Biochemist: The binder covers a patch of helix and loops on a TlpA family protein disulfide reductase from Cytophagales.

The target reads: MIKPATLFLATFLLTVMSYAQVASDLPAMHVTGLDGKNFSVKSLKGKTVVVMFQPDCDHCQREATQIQENIAAFKPYQLYFITTATSAEIKKFAAEYKLNTYANVHFGTTTLGDILGTYGPIETPSLYIYNADGRLVKKFNGEANIHVVKKHL

The starting minibinder reads: QEPSQEEFRRAVARVEDLFRRGPTLEEALEVFERIRGEISARGARSIMSFYRRELRKLEAAEQ

Computed backbone of the complex, before any changes:
């Protein structure tokens, strides 16, 4: 027969564990993929890297080259490149930087208001690394050294 | 201090409307200076980072 105090403690521990598994650091930001389908960044599963970029940004172009040259280090991750540019501009960028050939690399577009309303004042490029539990591991505001980025993958 | 989400959205909407109309370089710089004063230098730079090429095109047109 379980004592009332023992049942209360077990219930409390269950509740505490539930709170410890609270929602991920991935934001509720809606993005339109190249297939025209909308998704929420919060719904992404597994290890995730989010890259905010603009196709015509020199620093973004350099970081895209570095990511492509080091794509093996990102293999455990799903990479989401997010911009305010059009689907046509994104397709041109993805092809030019050879990022359209990897199954783990995805592109999408949203509004600037959604990006800055979600992430605050950032510059392009910005890179966010989330672990499999959706917790933010590291963020980079502005162009990052790829070898420093890799230390967090 | 960091601008609120609402402050950012209003500033972004102003810049989006500006570039939709096709500004002169002077008009664009005036809007960004106003945003710098109203929210912050960091906030204005953040918005500007999404318009670097547009601003370069306006600079080239002034030559």
């Amino acid at each position: 027969m379980i004592k009332p105090a023992t049942l209360f403690l077990a219930t409390f521990l269950l509740t505490v564990m539930s709170y410890a598994q609270v929602a991920s650091d991935l934001p509720a930001m809606h993005v339109t993929g190249l297939d025209g389908k909308n998704f929420s960044v919060k719904s992404l599963k597994g290890k995730t890297v989010v890259v905010m970029f603009q196709p015509d940004c020199d620093h973004c172009q350099r970081e895209a080259t570095q990511i492509q040259e080091n794509i093996a280090a990102f293999k455990p991750y799903q990479l989401y490149f997010i911009t305010t540019a059009t689907s046509a501009e994104i397709k041109k960028f993805a092809a030019e930087y050879k990022l359209n050939t990897y199954a783990n690399v995805h592109f999408g577009t949203t509004t600037l208001g959604d990006i800055l309303g979600t992430y605050g004042p950032i510059e392009t490029p910005s890179l966010y690394i989330y672990n499999a539990d959706g917790r933010l591991v590291k963020k980079f505001n502005g162009e990052a050294n790829i070898h420093v980025v890799k230390k967090h993958l | 201090q960091e601008p609120s989400q609402e402050e950012f959205r209003r500033a972004v909407a102003r810049v989006e409307d500006l570039f939709r109309r096709g500004p002169t370089l002077e008009e664009a710089l005036e809007v960004f200076e106003r945003i710098r004063g109203e929210i912050s230098a960091r906030g204005a730079r953040s918005i500007m980072s999404f318009y670097r090429r547009e601003l370069r095109k306006l600079e080239a047109a002034e030559q």

What is that surface like?

Structural biologist: The target offers hydrophobic Leu112, Ile115 and Leu116 on a helix, a loop from Gly120 to Thr124, and another loop carrying acidic Asp56. The binder faces them with its first and third helices. Every structure and binding effect here is computed, not measured.

Biochemist: Does S46E undermine what the starting design does well?

Structural biologist: Yes, predicted binding falls sharply. The binder's Ser46, in helix 3, lies against target Pro121 and hydrogen-bonds to the backbone of Ile122. With glutamate, no reliable bound arrangement emerges, perhaps because a longer, charged side chain cannot fit there.

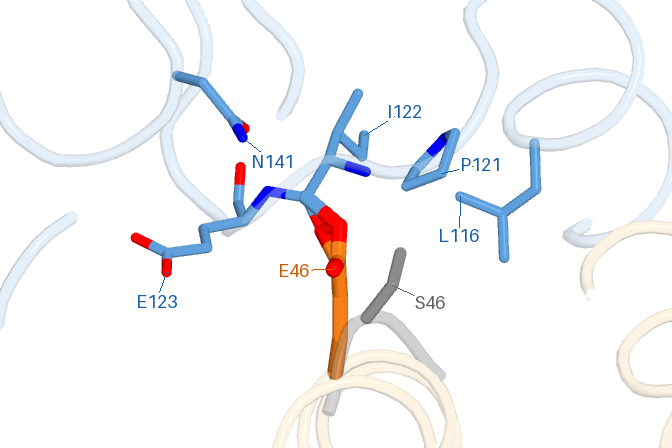
S46E near target Leu116, Pro121, Ile122, Glu123 and Asn141, with the old side chain gray, the new one orange and target residues blue. In every panel, a dashed line is a polar contact in that particular model; the description keeps to bonds found in a majority of the models.

Biochemist: Would G43Q be worth keeping?

Structural biologist: Yes, predicted binding improves greatly, and this mutant becomes the parent sequence. In helix 3, Gly43 only grazes target Pro121, whereas glutamine has a side chain to rest against the ring. Helix 1 also rearranges its contacts: binder Glu2 and Gln5 let go, while Val12 reaches target Leu116 and Glu16 engages Leu112.

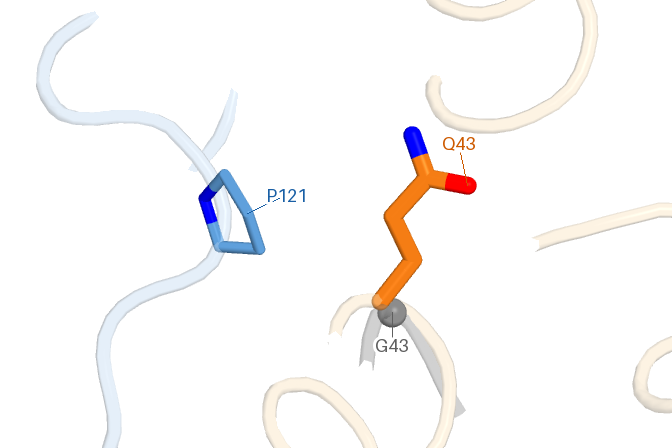
G43Q beside target Pro121.

Biochemist: Would R42S be a step backward?

Structural biologist: Yes, modelled binding worsens. The binder's Arg42, in helix 3, brushes target Pro121 and Asn141, and serine brushes only Pro121. Such faint contacts hardly explain the decline, though arginine's reach may matter.

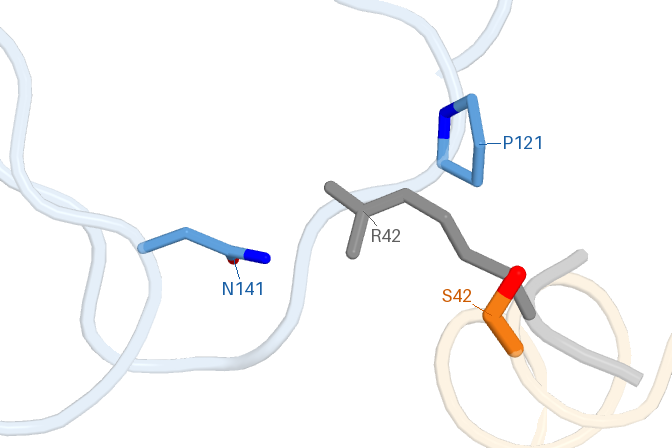
R42S with target Pro121 and Asn141.

Biochemist: Characterise the effect of A13E+Q43G.

Structural biologist: Strongly unfavourable in the prediction. Binder position 13, in helix 1, has no lasting target contact either way. Glycine at 43 gives up the packing against target Pro121, and the contacts that binder Val12 and Glu16 gained with G43Q vanish. That reversal probably explains the loss, although A13E may contribute.

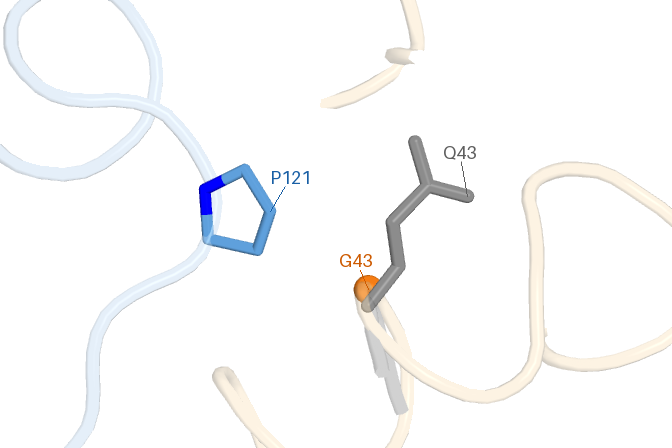
Q43G beside target Pro121.

Biochemist: Would R53M bind any differently from the parent sequence?

Structural biologist: Yes, it is predicted to bind more strongly, and it is carried forward. Arg53, in the binder's helix 3, hydrogen-bonds to the backbone of target Asp56 and pairs with Asp58. Methionine keeps only the packing against Asp56, while binder Lys57 gains a salt bridge to that aspartate. Exposed charge pairs compete with water, so arginine's may be worth little.

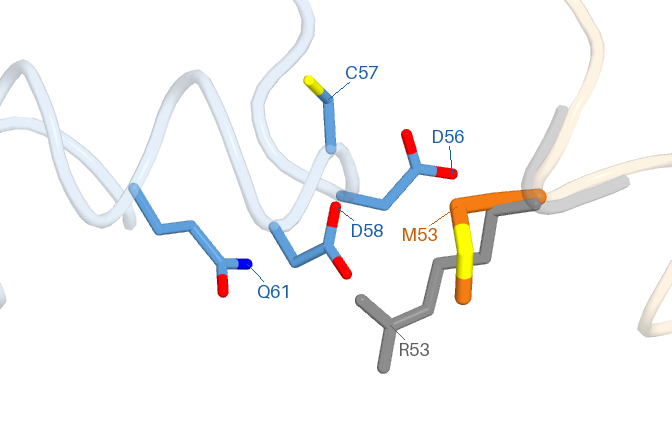
R53M with target Asp56, Cys57, Asp58 and Gln61.

Biochemist: Can you tell me whether S46Q damages the interface?

Structural biologist: Yes, binding likely suffers badly, according to the model. Replacing the serine that nestles against target Pro121 and Ile122 again leaves no dependable pose. Glutamine is neutral, so size seems a better explanation than charge alone.

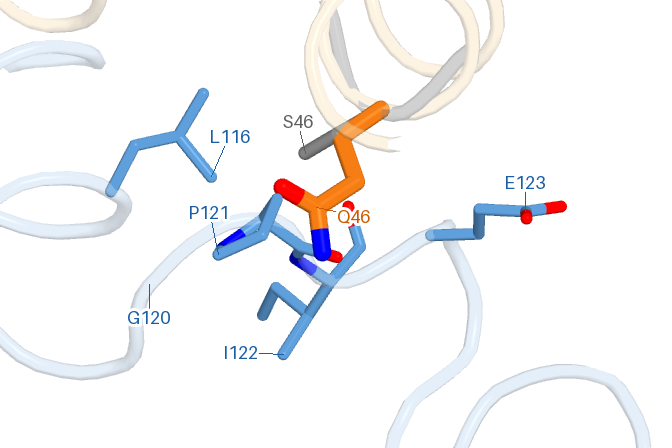
S46Q laid onto the earlier design's pose, with target Leu116, Gly120, Pro121, Ile122 and Glu123.

Biochemist: Does F8I undermine the parent sequence?

Structural biologist: Yes, computed binding weakens. Phe8, in the binder's helix 1, spans target Leu116 and Pro121, but isoleucine reaches only Leu116. Binder Gln5 and Arg9 gain contacts while Val12 and Glu16 lose some. The broad aromatic ring probably helps seat this helix.

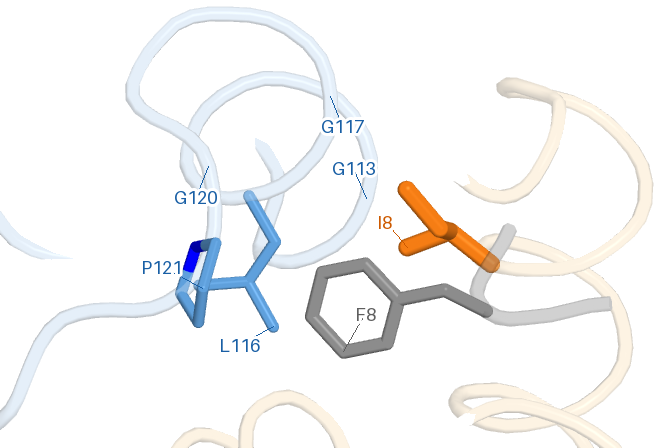
F8I with target Gly113, Leu116, Gly117, Gly120 and Pro121.

Biochemist: If E7A+Y51M were adopted, would it be worth keeping?

Structural biologist: Yes, predicted binding improves, making this the parent sequence. Binder position 7, in helix 1, stays clear of the target, while position 51, in helix 3, meets target Leu112 as either residue. Binder Val15 now joins it there, Glu16 hydrogen-bonds to target Thr111, and Arg42 to the Pro121 backbone. Binder Lys57 loses its bridge to target Asp56, but Glu54 also escapes that like charge. Flexible methionine may fit Leu112 better, though neither change can be credited alone.

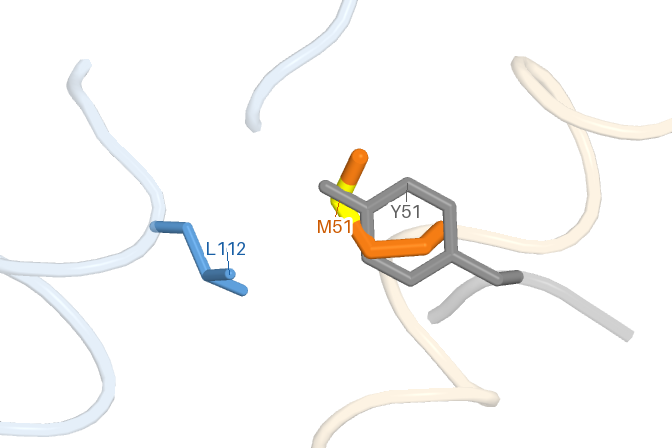
Y51M beside target Leu112.

Biochemist: Would A41P+S49A be a step backward?

Structural biologist: No, in the model it is more like standing still, so the parent sequence stays. Both sit in the binder's helix 3. Position 41 makes no persistent target contact, and proline is often tolerated near a helix's start. Ser49 rests against target Glu123 and Thr124, whereas alanine merely skims Gln54 and Thr124.

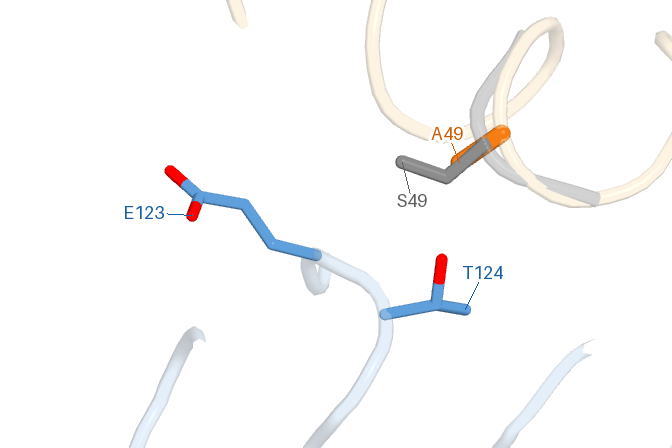
S49A with target Glu123 and Thr124.

Biochemist: How would you characterise E59A?

Structural biologist: Neutral: predicted binding is essentially unaltered, and the change is not kept. Neither residue engages the target from this spot late in helix 3. Binder Ser49 gains a hydrogen bond to target Thr124, without evident benefit.

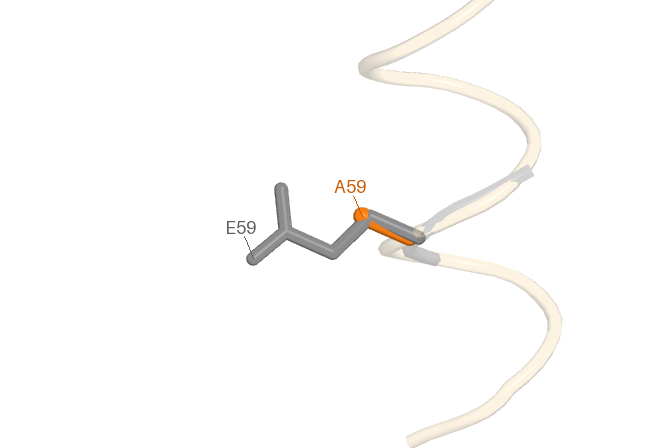
E59A, with no target residue close enough to draw.

Biochemist: Would E16L+R56Q bind any differently?

Structural biologist: Yes, far more weakly, by prediction. The binder's Glu16, in helix 1, hydrogen-bonds to target Thr111 and the Gly113 backbone. Leucine lies against Leu112 and Gly113 but cannot make those bonds. In helix 3, binder Arg56 forms a salt bridge with target Asp56, which glutamine reduces to hydrogen bonding. Either loss could be responsible.

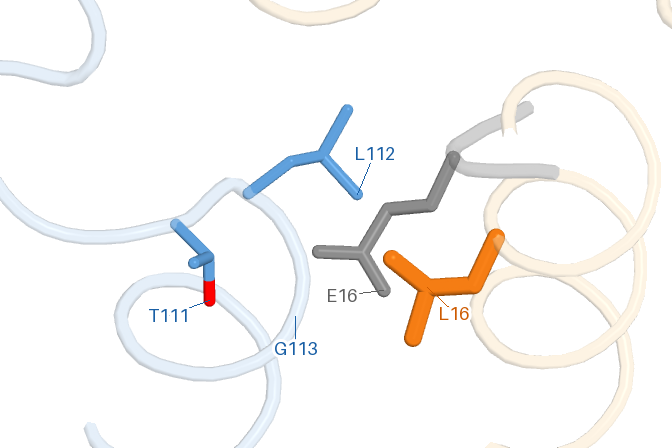
E16L with target Thr111, Leu112 and Gly113.

Biochemist: Does R20A damage the interface?

Structural biologist: No, modelled binding holds about level, and the parent sequence stands. Binder position 20, in helix 1, has no stable target contact as arginine or alanine, so there seems little to lose.

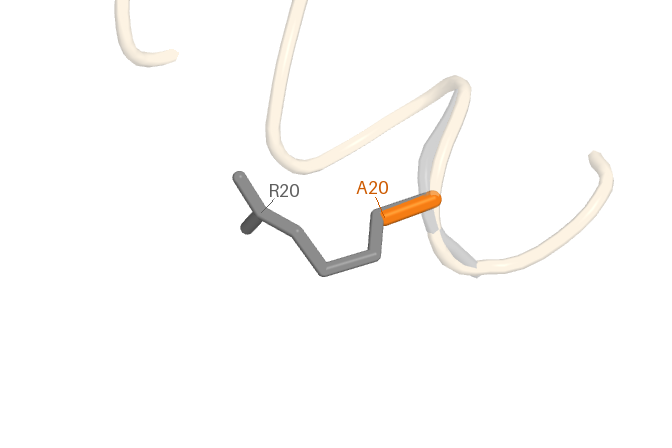
R20A, with no target residue near enough to show.

Biochemist: Does E16Y+S46D undermine what the parent sequence does well?

Structural biologist: Yes, severely in the prediction, which finds no trustworthy pose. The changes replace both binder Glu16, bonded to target Thr111 and Gly113, and binder Ser46, bonded to Ile122. Even aspartate may be too large or too charged for position 46, but the bulky tyrosine could share the blame.

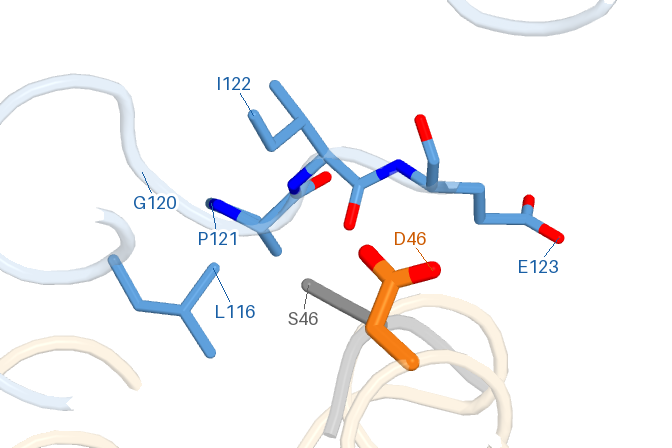
S46D laid onto the earlier design's pose, with target Leu116, Gly120, Pro121, Ile122 and Glu123.

Biochemist: Would S49A alone be worth keeping?

Structural biologist: Not especially; computed binding barely changes, so it is left out. Alanine again loosens the contact with target Glu123 and Thr124, and binder Arg45 loses its salt bridge to Glu123. Neither that bridge nor the serine hydroxyl appears essential.

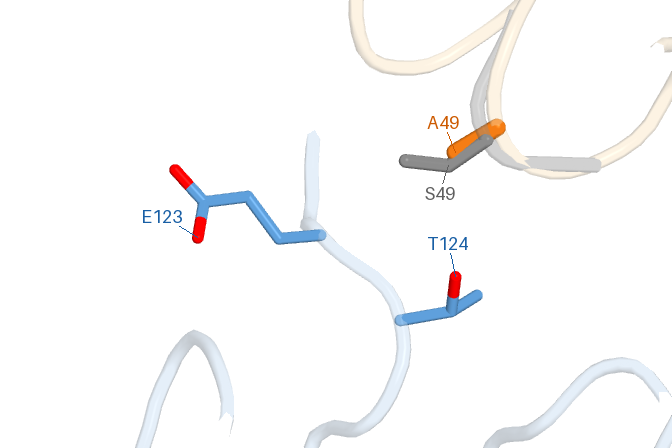
S49A beside target Glu123 and Thr124.

Biochemist: Would I35L be a step backward?

Structural biologist: No, the prediction stays about where it is, as does the parent sequence. This swaps similar hydrophobic residues in the binder's helix 2, and neither engages the target.

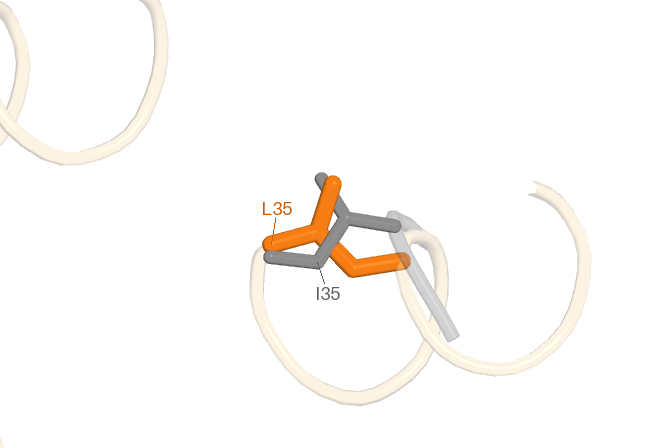
I35L, with no target residue within drawing range.

Biochemist: Characterise the effect of R56F.

Structural biologist: Neutral for predicted binding, and not adopted. Binder Arg56 has a salt bridge and a backbone hydrogen bond with target Asp56, while phenylalanine keeps no regular contact. Those bonds look dispensable, which points to Glu16 as the likelier source of the loss in E16L+R56Q.

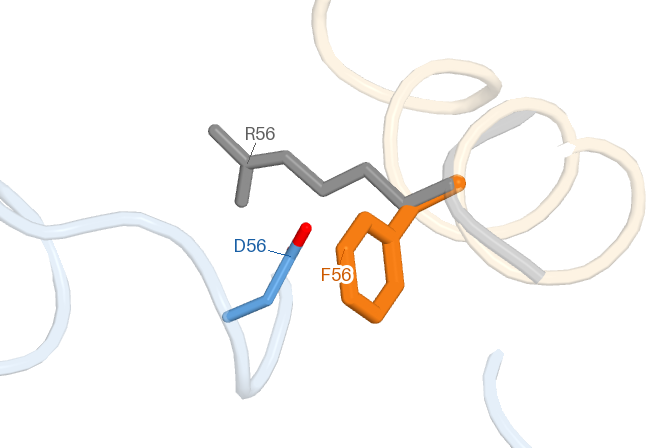
R56F beside target Asp56.

Biochemist: Would V12L+R56M bind any differently from the parent sequence?

Structural biologist: Yes, it is expected to bind more weakly. At binder position 12, in helix 1, leucine touches target Leu112 and Leu116 just as valine does. Methionine at 56 scarcely reaches target Asp56, and binder Arg45 and Ser49 lose packing against Glu123. Since R56F is tolerated, crowding by the larger leucine is a plausible cause, though an unproven one.

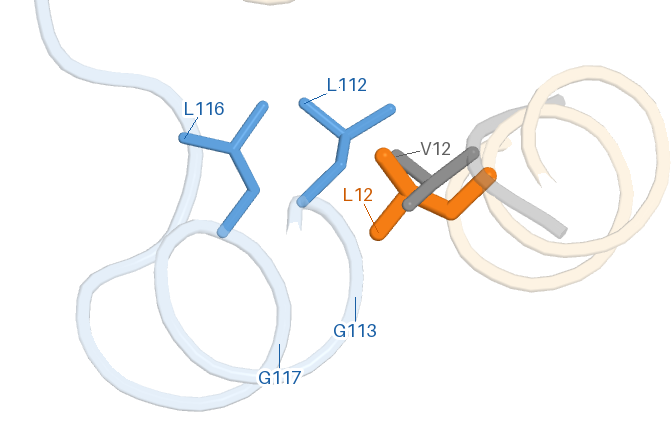
V12L with target Leu112, Gly113, Leu116 and Gly117.

Biochemist: Which design comes out best overall?

Structural biologist: The one carrying E7A+G43Q+Y51M+R53M. It is predicted to bind far better than the start, with a confidently modelled interface.

Its sequence is: QEPSQEAFRRAVARVEDLFRRGPTLEEALEVFERIRGEISARQARSIMSFMRMELRKLEAAEQ

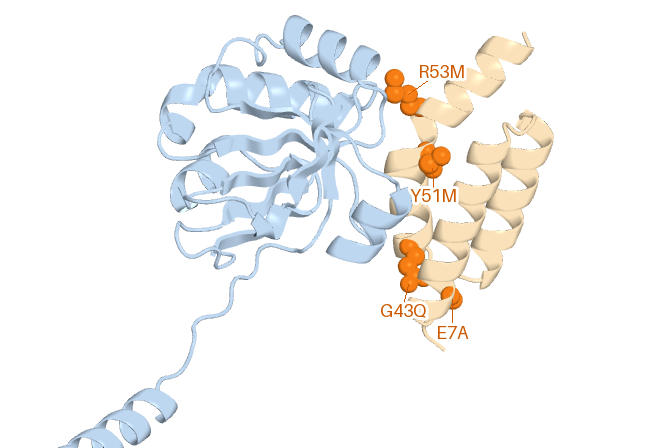
The final complex, with the target pale blue, the binder pale orange and side chains that differ from the start as orange spheres.

Biochemist: So what does this target want from a binder?

Structural biologist: The predictions favour hydrophobic cover for the target's Leu112 and Leu116, supplied by binder Phe8, Val12, Val15, Met51 and Phe50. That last residue also reaches target Gln54, Ile115, Ile122 and Thr124, though no mutant tests it. Around target Pro121 they favour the binder's aromatic Phe8, long Arg42 and Gln43, and above all the small Ser46, bonded to the Ile122 backbone. Binder Glu16 appears to provide a polar anchor at target Thr111 and Gly113, and methionine is preferred to arginine at binder position 53, beside target Asp56.

On the binder, the predictions argue against larger side chains at 46, glycine at 43, and shrinking 8 or 42. More tentatively, they discourage a hydrophobic residue at 16 or extra bulk at 12. Positions 20, 35, 41, 49, 56 and 59 each tolerate a substitution, and the salt bridges to target Asp56 and Glu123 seem to matter less than a close fit around its helix and the Pro121 loop.